User: The target is the ATP-dependent Clp protease proteolytic subunit from Campylobacter.

Target sequence: MANEISFHPNDIQTTLLADRNIFLYGEINQDICLATQKTLLYFDGIDDKSDINIYISGPGGSINDGLGLIDIMRTIKSRINVICVGQAASMSALIFLNGDRRYMMPNSQLMLHQPLGGASGQASNIELISKQILKLKARINNMISQNSALDLKRVESITDRDCYIDAQTALEYGLADDIIKPTKNRKTKNQIKRIANV

Starting nanobody, numbered sequentially: QVQLVESGGGLVQAGGSLRLSCAASGFTLGIWYMAWYRQAPGKQRELVAAIFPGGDTEYADFVKGRFTISRGNAKNTVYLQMNSLSVEDTAVYYCATAVRGRGGLFERYWGQGTQVTVSS

Here is the predicted structure of the unmutated complex.
């Protein structure tokens, strides 16, 4: 019958994807970055005029996988809205910073720090790995500076240790573009509208 | 098209005061960050003071309460009040801003600089 609708297990995810929503939650690794990149390319391929929304929350993870995702984000034509929920830390914060419009939920925060690393083994190998880590630190600090109002020296000072940045401070530093406003008062207005439909 | 014009520099004796001004033009409405930098001969340019869109301020460690950055009322003007000047403060002082431009990256604009010379 035309009026009977059965529940489909993916109805929620299908509806969210139809509205061009991506949820980038958890550790940044190859699998989640590949899935996100494919989804971005697909959305851009079928409609490059409508926005894409990426909700991000997580501790960071693989730097190379995250940088690869950032490269795709900056290559596609669609405008990307990135929404920080809870905490975006480390590589997750860097992905957030590279959105075209960067929103933070009121209670959310960013966490910035320099790349973690170490080296062991033969002396020549330790020297090579250490140089790589320092180059990566400089590249990350440049990326933060280029995507914020902070000059490079200020970024270096902030990232020298773990730095937690709430939504208001992120807005002031140019690390975020806006803070999502609460909508609870709209709930009261909607209740009146539903009652009036009597 | 964005222009920053500094004024108020000059020669002053140690212990004296100067007030620098920076007038910004060519901005469309939006959030902006303004700062003072300085560069002494043979030195790298360094941050002196910054003022954020919400009114918060930050100062370099060497300022030690001697300088105050402030914003003009309802205008794209920023001031640097410099008190208790010493010879080490001798430099060209630059006004700077950072604005989020097209492509999502911040664009930085600099004024021409104004010379501050502190004599002993």
């Amino acid at each position: 019958m035309a009026n009977e609708i059965s529940f489909h297990p993916n109805d929620i995810q299908t509806t969210l994807l139809a509205d061009r929503n991506i949820f980038l939650y958890g550790e940044i690794n190859q699998d989640i970055c590949l899935a996100t990149q494919k989804t971005l390319l697909y959305f851009d391929g079928i409609d490059d005029k409508s926005d894409i929304n990426i909700y991000i929350s997580g501790p960071g993870g693989s730097i190379n996988d995250g940088l690869g995702l950032i490269d795709i984000m900056r290559t596609i034509k669609s405008r990307i809205n990135v929404i920080c929920v809870g905490q975006a830390a480390s590589m997750s914060a860097l992905i957030f910073l590279n959105g075209d419009r960067r929103y933070m939920m009121p209670n959310s925060q960013l966490m910035l720090h320099q790349p973690l690393g170490g080296a062991s083994g033969q002396a020549s190998n330790i020297e090579l790995i250490s140089k790589q880590i320092l180059k990566l630190k400089a590249r990350i600090n440049n990326m933060i500076s280029q995507n914020s109002a902070l000059d490079l020296k200020r970024v270096e000072s902030i990232t020298d240790r773990d730095c937690y940045i709430d939504a208001q401070t992120a807005l002031e530093y140019g690390l975020a573009d806006d803070i999502i406003k609460p909508t609870k008062n709209r709930k009261t207005k909607n209740q009146i509208k539903r009652i009036a439909n009597v | 098209q964005v222009q920053l014009v500094e004024s108020g520099g000059g020669l002053v004796q140690a212990g004296g005061s100067l007030r620098l001004s920076c007038a910004a033009s060519g901005f469309t409405l939006g959030i902006w960050y303004m700062a003072w930098y300085r560069q002494a001969p043979g030195k790298q340019r360094e941050l002196v003071a910054a003022i954020f869109p919400g009114g918060d301020t930050e100062y370099a460690d060497f300022v030690k309460g001697r300088f105050t950055i402030s914003r003009g009322n309802a205008k794209n003007t920023v001031y640097l009040q410099m008190n208790s000047l010493s010879v080490e403060d001798t430099a060209v002082y630059y006004c700077a801003t950072a604005v989020r431009g097209r492509g999502g990256l911040f664009e930085r604009y600099w004024g021409q600089g104004t010379q501050v010379t502190v004599s002993s």

Reply: All structures and binding effects here are model predictions, with no laboratory measurement behind them.

User: The first candidate is P53L, in the binder's CDR2, where the proline rests against target E172. What happens?

Reply: Computed binding goes up, and this becomes the working design. L53 only grazes E172, but binder W32 now meets target A149 and hydrogen-bonds to the backbone of target L171, while binder D56 settles against E172. Removing the rigid proline may let the neighboring loops fit better.

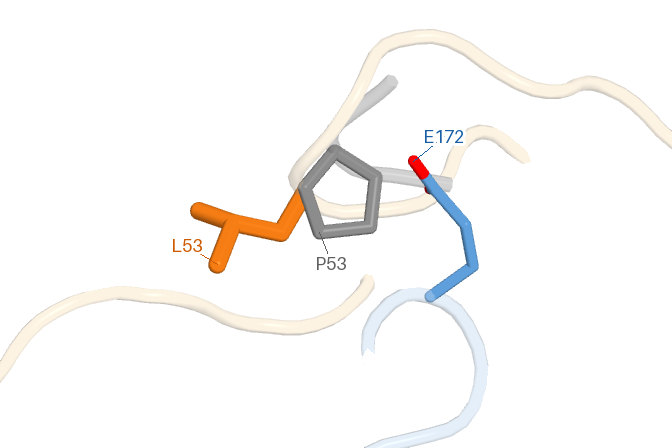
P53L beside target E172, with the old side chain gray, the new one orange and the target blue. Here and below, any dashes link polar atoms that lie close in one sampled model; the text follows the consensus of the predictions, so the two can differ.

User: What about F106Y? This CDR3 phenylalanine lies against target N147, S148, A149 and G174, and shares a backbone-to-backbone hydrogen bond with target Q146.

Reply: It is predicted to destabilize the complex severely, so F106 stays. The binder can no longer be placed reliably, leaving no new contacts to inspect. Tyrosine adds only a hydroxyl, which suggests the site lacks either room or a hydrogen-bond partner for it.

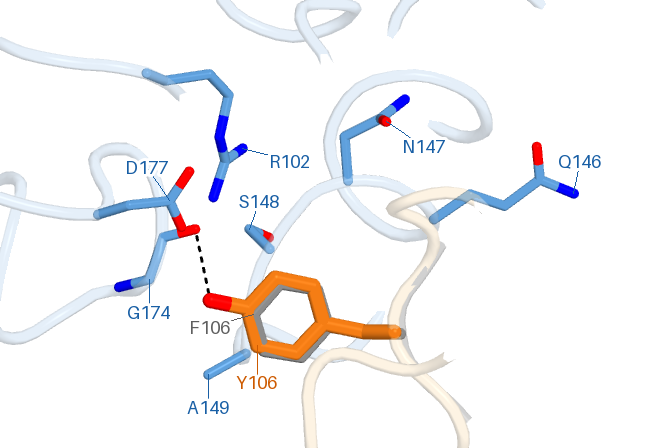
F106Y among target Q146, N147, S148, A149 and G174.

User: Next is F52M/G103E. Binder F52, in CDR2, contacts target L150 and Y173, while G103, in CDR3, just brushes target R74.

Reply: Computed binding drops sharply, and neither substitution is kept. No trustworthy bound structure emerges. Methionine gives up a flat packing surface, and glutamate adds bulk and charge where the loop may need glycine's flexibility. Either could be responsible.

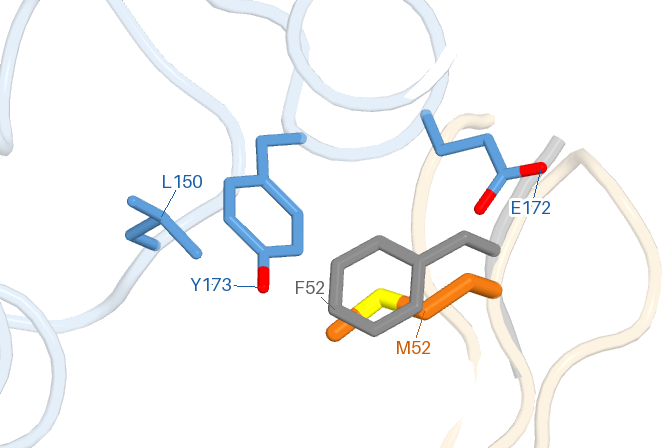
F52M with target L150, E172 and Y173.

User: And G55R/F106S? Binder G55, in CDR2, hardly reaches target E172, while F106 holds target Q146 through A149 and G174.

Reply: The pair is predicted to destabilize the complex greatly, so the working design stands. The binding geometry becomes uncertain. Serine would leave most of the ring's space empty, a plausible cause, though the arginine may also contribute.

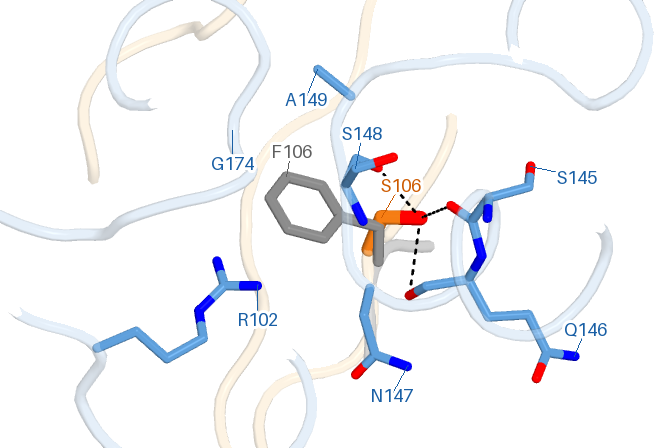
F106S near target Q146, N147, S148, A149 and G174.

User: How does G30R/F52Y fare? Binder G30, in CDR1, has no consistent target contact, and F52 leans on target L150 and Y173.

Reply: Computed binding goes up by a large margin, and both substitutions join P53L in the working design. R30 hydrogen-bonds to the backbone of target D177. Y52 keeps the old contacts and adds target A149 and E172.

Nearby, binder W32 and L53 now pack against target L171, and binder D56 gains a backbone hydrogen bond to E172, although W32 gives up its A149 contact and its bond to L171. The wider footprint probably explains the gain, but the credit cannot be divided between the substitutions.

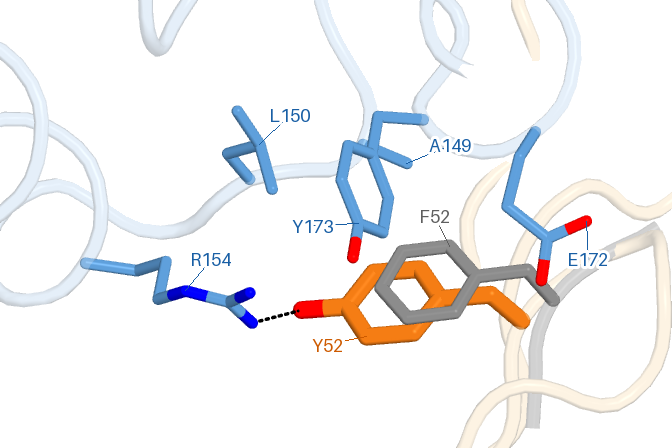
F52Y facing target A149, L150, R154, E172 and Y173.

User: Consider W32Y. This CDR1 tryptophan now spans target L171, G174 and D177.

Reply: Computed binding falls steeply, so W32 is retained. Y32 touches target A149 and G174. Binder R108 gains a hydrogen bond to the backbone of target S145, but CDR2 loosens: Y52 loses its packing and D56 its backbone bond with target E172, and L53 leaves target L171. The larger indole seems to support the neighboring loop's fit as well as its own.

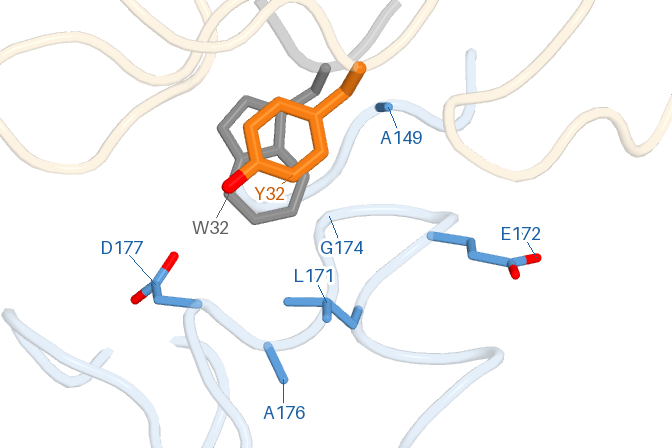
W32Y with target A149, L171, G174 and D177.

User: What does F106P do, given the phenylalanine's backbone bond to target Q146 and its packing around target N147 and G174?

Reply: A large destabilization is predicted, and the candidate is set aside. There is no dependable bound arrangement. Proline removes both the aromatic ring and the backbone NH, and restricts the loop, so it could disturb packing and hydrogen bonding together.

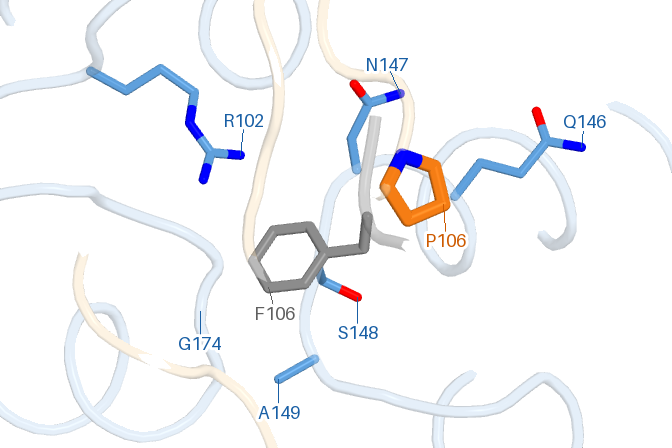
F106P alongside target Q146, N147, S148, A149 and G174.

User: Now Y52V/R100E. Binder Y52 covers target A149, L150, E172 and Y173. Binder R100, in CDR3, hydrogen-bonds to the target backbone at G99 and D100, forms a salt bridge with target D177, and lies against the like-charged target R102.

Reply: Computed binding goes far down, and the working design is unchanged. The model cannot settle on a placement. Glutamate would put a negative charge by target D177, and valine would cover less surface than tyrosine, but this pair cannot separate those effects.

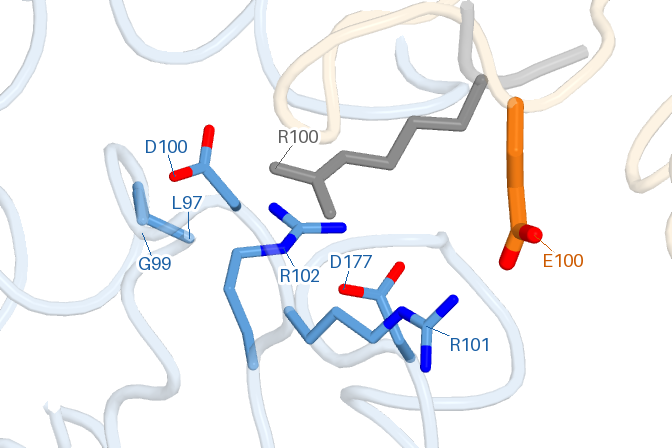
R100E laid onto the earlier design's pose, with target G99, D100, R102 and D177.

User: What about R100N alone, a neutral residue replacing the arginine that engages target G99, D100 and D177?

Reply: This is predicted to destabilize the complex strongly, so binder R100 remains. No reliable structure is available. Asparagine would ease any repulsion from target R102, but that apparently matters less than losing arginine's reach and salt bridge.

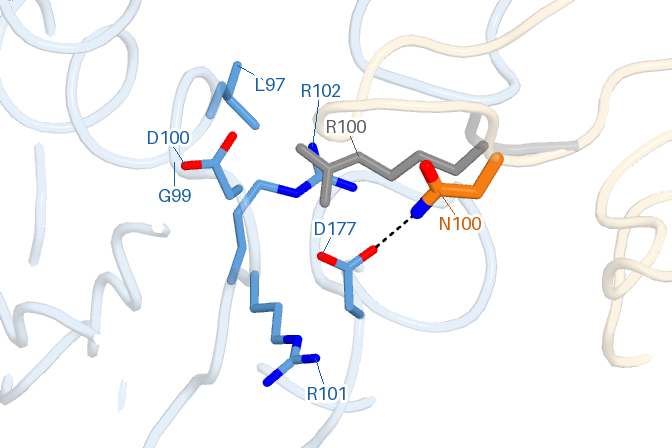
R100N near target G99, D100, R102 and D177.

User: Next is R108K. This CDR3 arginine hydrogen-bonds to the backbone of target A149 and L150.

Reply: Computed binding is essentially unchanged, and the working design keeps R108. Lysine trades those bonds for a salt bridge with target D151, and binder D56 gains one with target R154. The new charge pairs may offset the lost hydrogen bonds.

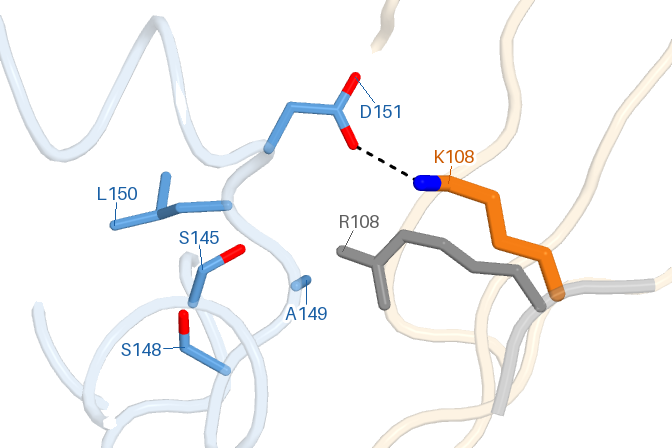
R108K with target S145, S148, A149, L150 and D151.

User: And R100Q, again at the binder arginine that bonds to the target backbone and pairs with target D177?

Reply: Computed binding goes down heavily, so the arginine stays. The bound position is again unresolved. Glutamine is longer than asparagine and can donate hydrogen bonds, yet it also fails, suggesting a need for positive charge, arginine's guanidinium shape, or both.

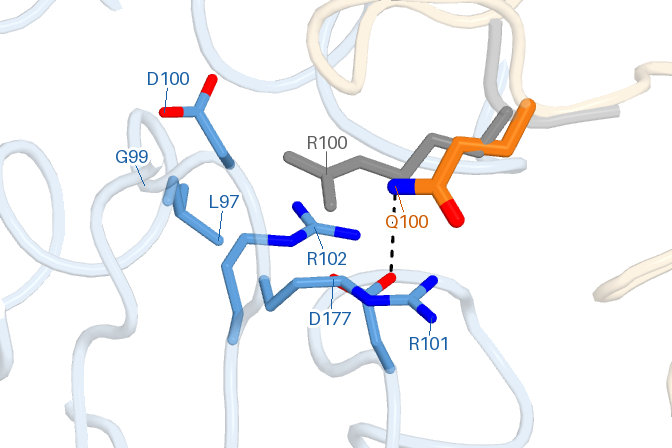
R100Q beside target G99, D100, R102 and D177.

User: How about W32I, replacing the binder's ring over target L171, G174 and D177?

Reply: The prediction is a much less stable complex, and tryptophan is kept. I32 reaches only G174. Binder R108 again gains a bond to the backbone of target S145, while binder L53 loses target L171 and binder D56 loses its backbone bond to target E172. Together with W32Y, this implies that tryptophan's breadth matters beyond being aromatic or hydrophobic.

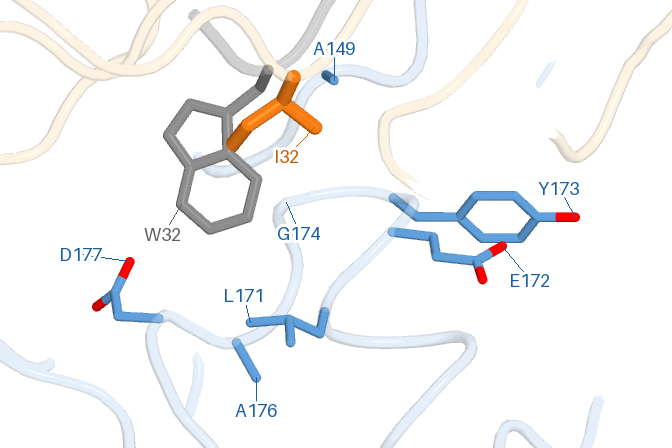
W32I among target A149, L171, G174 and D177.

User: Take Y52K/L53I. Binder Y52 sits on target A149, L150, E172 and Y173, and binder L53 on target L171.

Reply: Computed binding plunges, and neither substitution is carried forward. K52 loses the ring's packing and lies near the positive target R154. I53 shifts to target E172, and binder D56 loses its hydrogen bonds to E172 and Y173. Lost packing and charge repulsion are likely causes, though isoleucine's share is unknown.

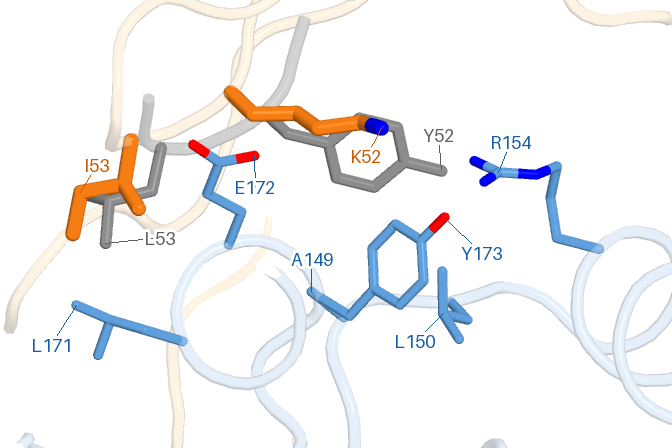
Y52K/L53I with target A149, L150, R154, L171, E172 and Y173.

User: What happens with Y33M? This CDR1 tyrosine makes only glancing contact with target A149.

Reply: It is predicted to stabilize the complex, and it enters the working design. M33 touches A149 just as lightly, and nothing changes elsewhere, so the contacts do not explain the improvement.

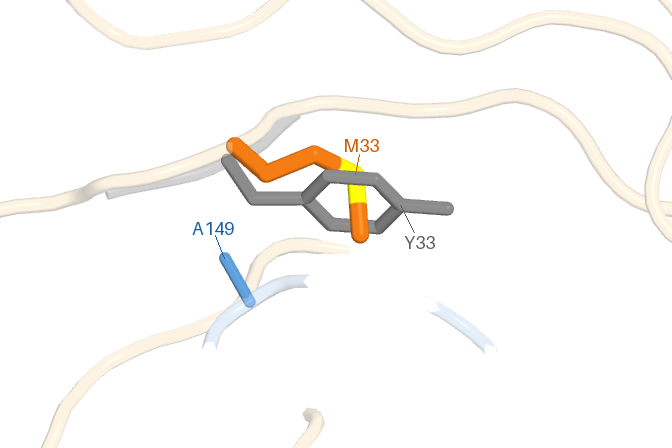
Y33M next to target A149.

User: And E58R? This CDR2 glutamate lies against target R154 and forms a salt bridge with it.

Reply: Computed binding holds about level, so E58 stays. R58 still rests against R154, now with like charge, but finds a salt bridge with target D151. Binder G54 gains a backbone hydrogen bond to target E172, while binder framework residue Y37 loses its bond to D151. The gains and losses appear to cancel.

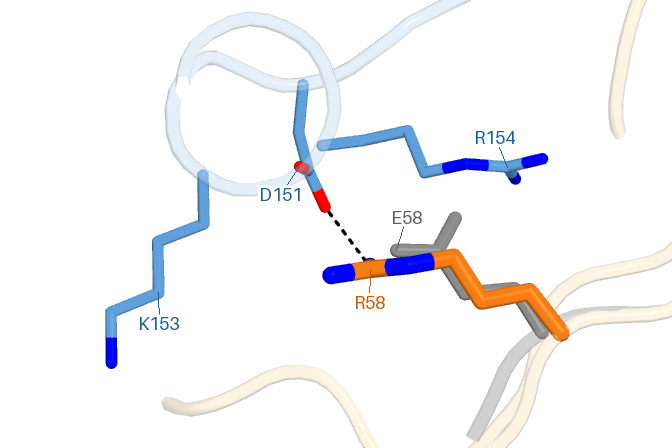
E58R with target D151, K153 and R154.

User: Which design ranks highest overall?

Reply: The one carrying G30R/Y33M/F52Y/P53L. Its computed binding is far above that of the start, and its interface is modelled with confidence.

Its sequence: QVQLVESGGGLVQAGGSLRLSCAASGFTLRIWMMAWYRQAPGKQRELVAAIYLGGDTEYADFVKGRFTISRGNAKNTVYLQMNSLSVEDTAVYYCATAVRGRGGLFERYWGQGTQVTVSS

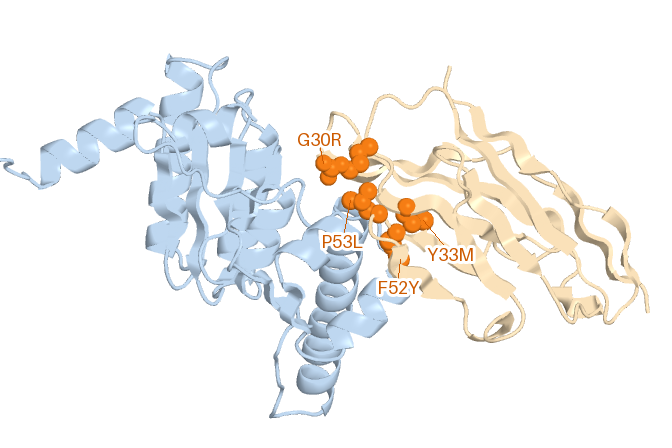
The whole final complex, with the target pale blue, the binder pale orange and side chains that differ from the start as orange spheres.

User: What does this target want from a binder?

Reply: The predictions favor two anchors in CDR3. One is phenylalanine at 106, fitted against target N147 through A149 and G174, with a backbone bond to target Q146. The other is arginine at 100, reaching the target backbone at G99 and D100 and the charge of target D177.

They also favor tryptophan at binder position 32, over target G174 and D177, and probably an aromatic residue at 52, over target L150 and Y173. Tyrosine does best there, in company with R30, although position 52 is never changed alone. Leucine is preferred to proline at 53, and methionine to tyrosine at 33. The charged edge around target D151 and R154 looks more forgiving, accepting R108K or E58R.

For predicted binding, avoid tyrosine or proline at 106, neutral amides and probably acids at 100, and smaller side chains at 32. Removing the ring at 52 also looks risky, since every candidate that does so fares far worse.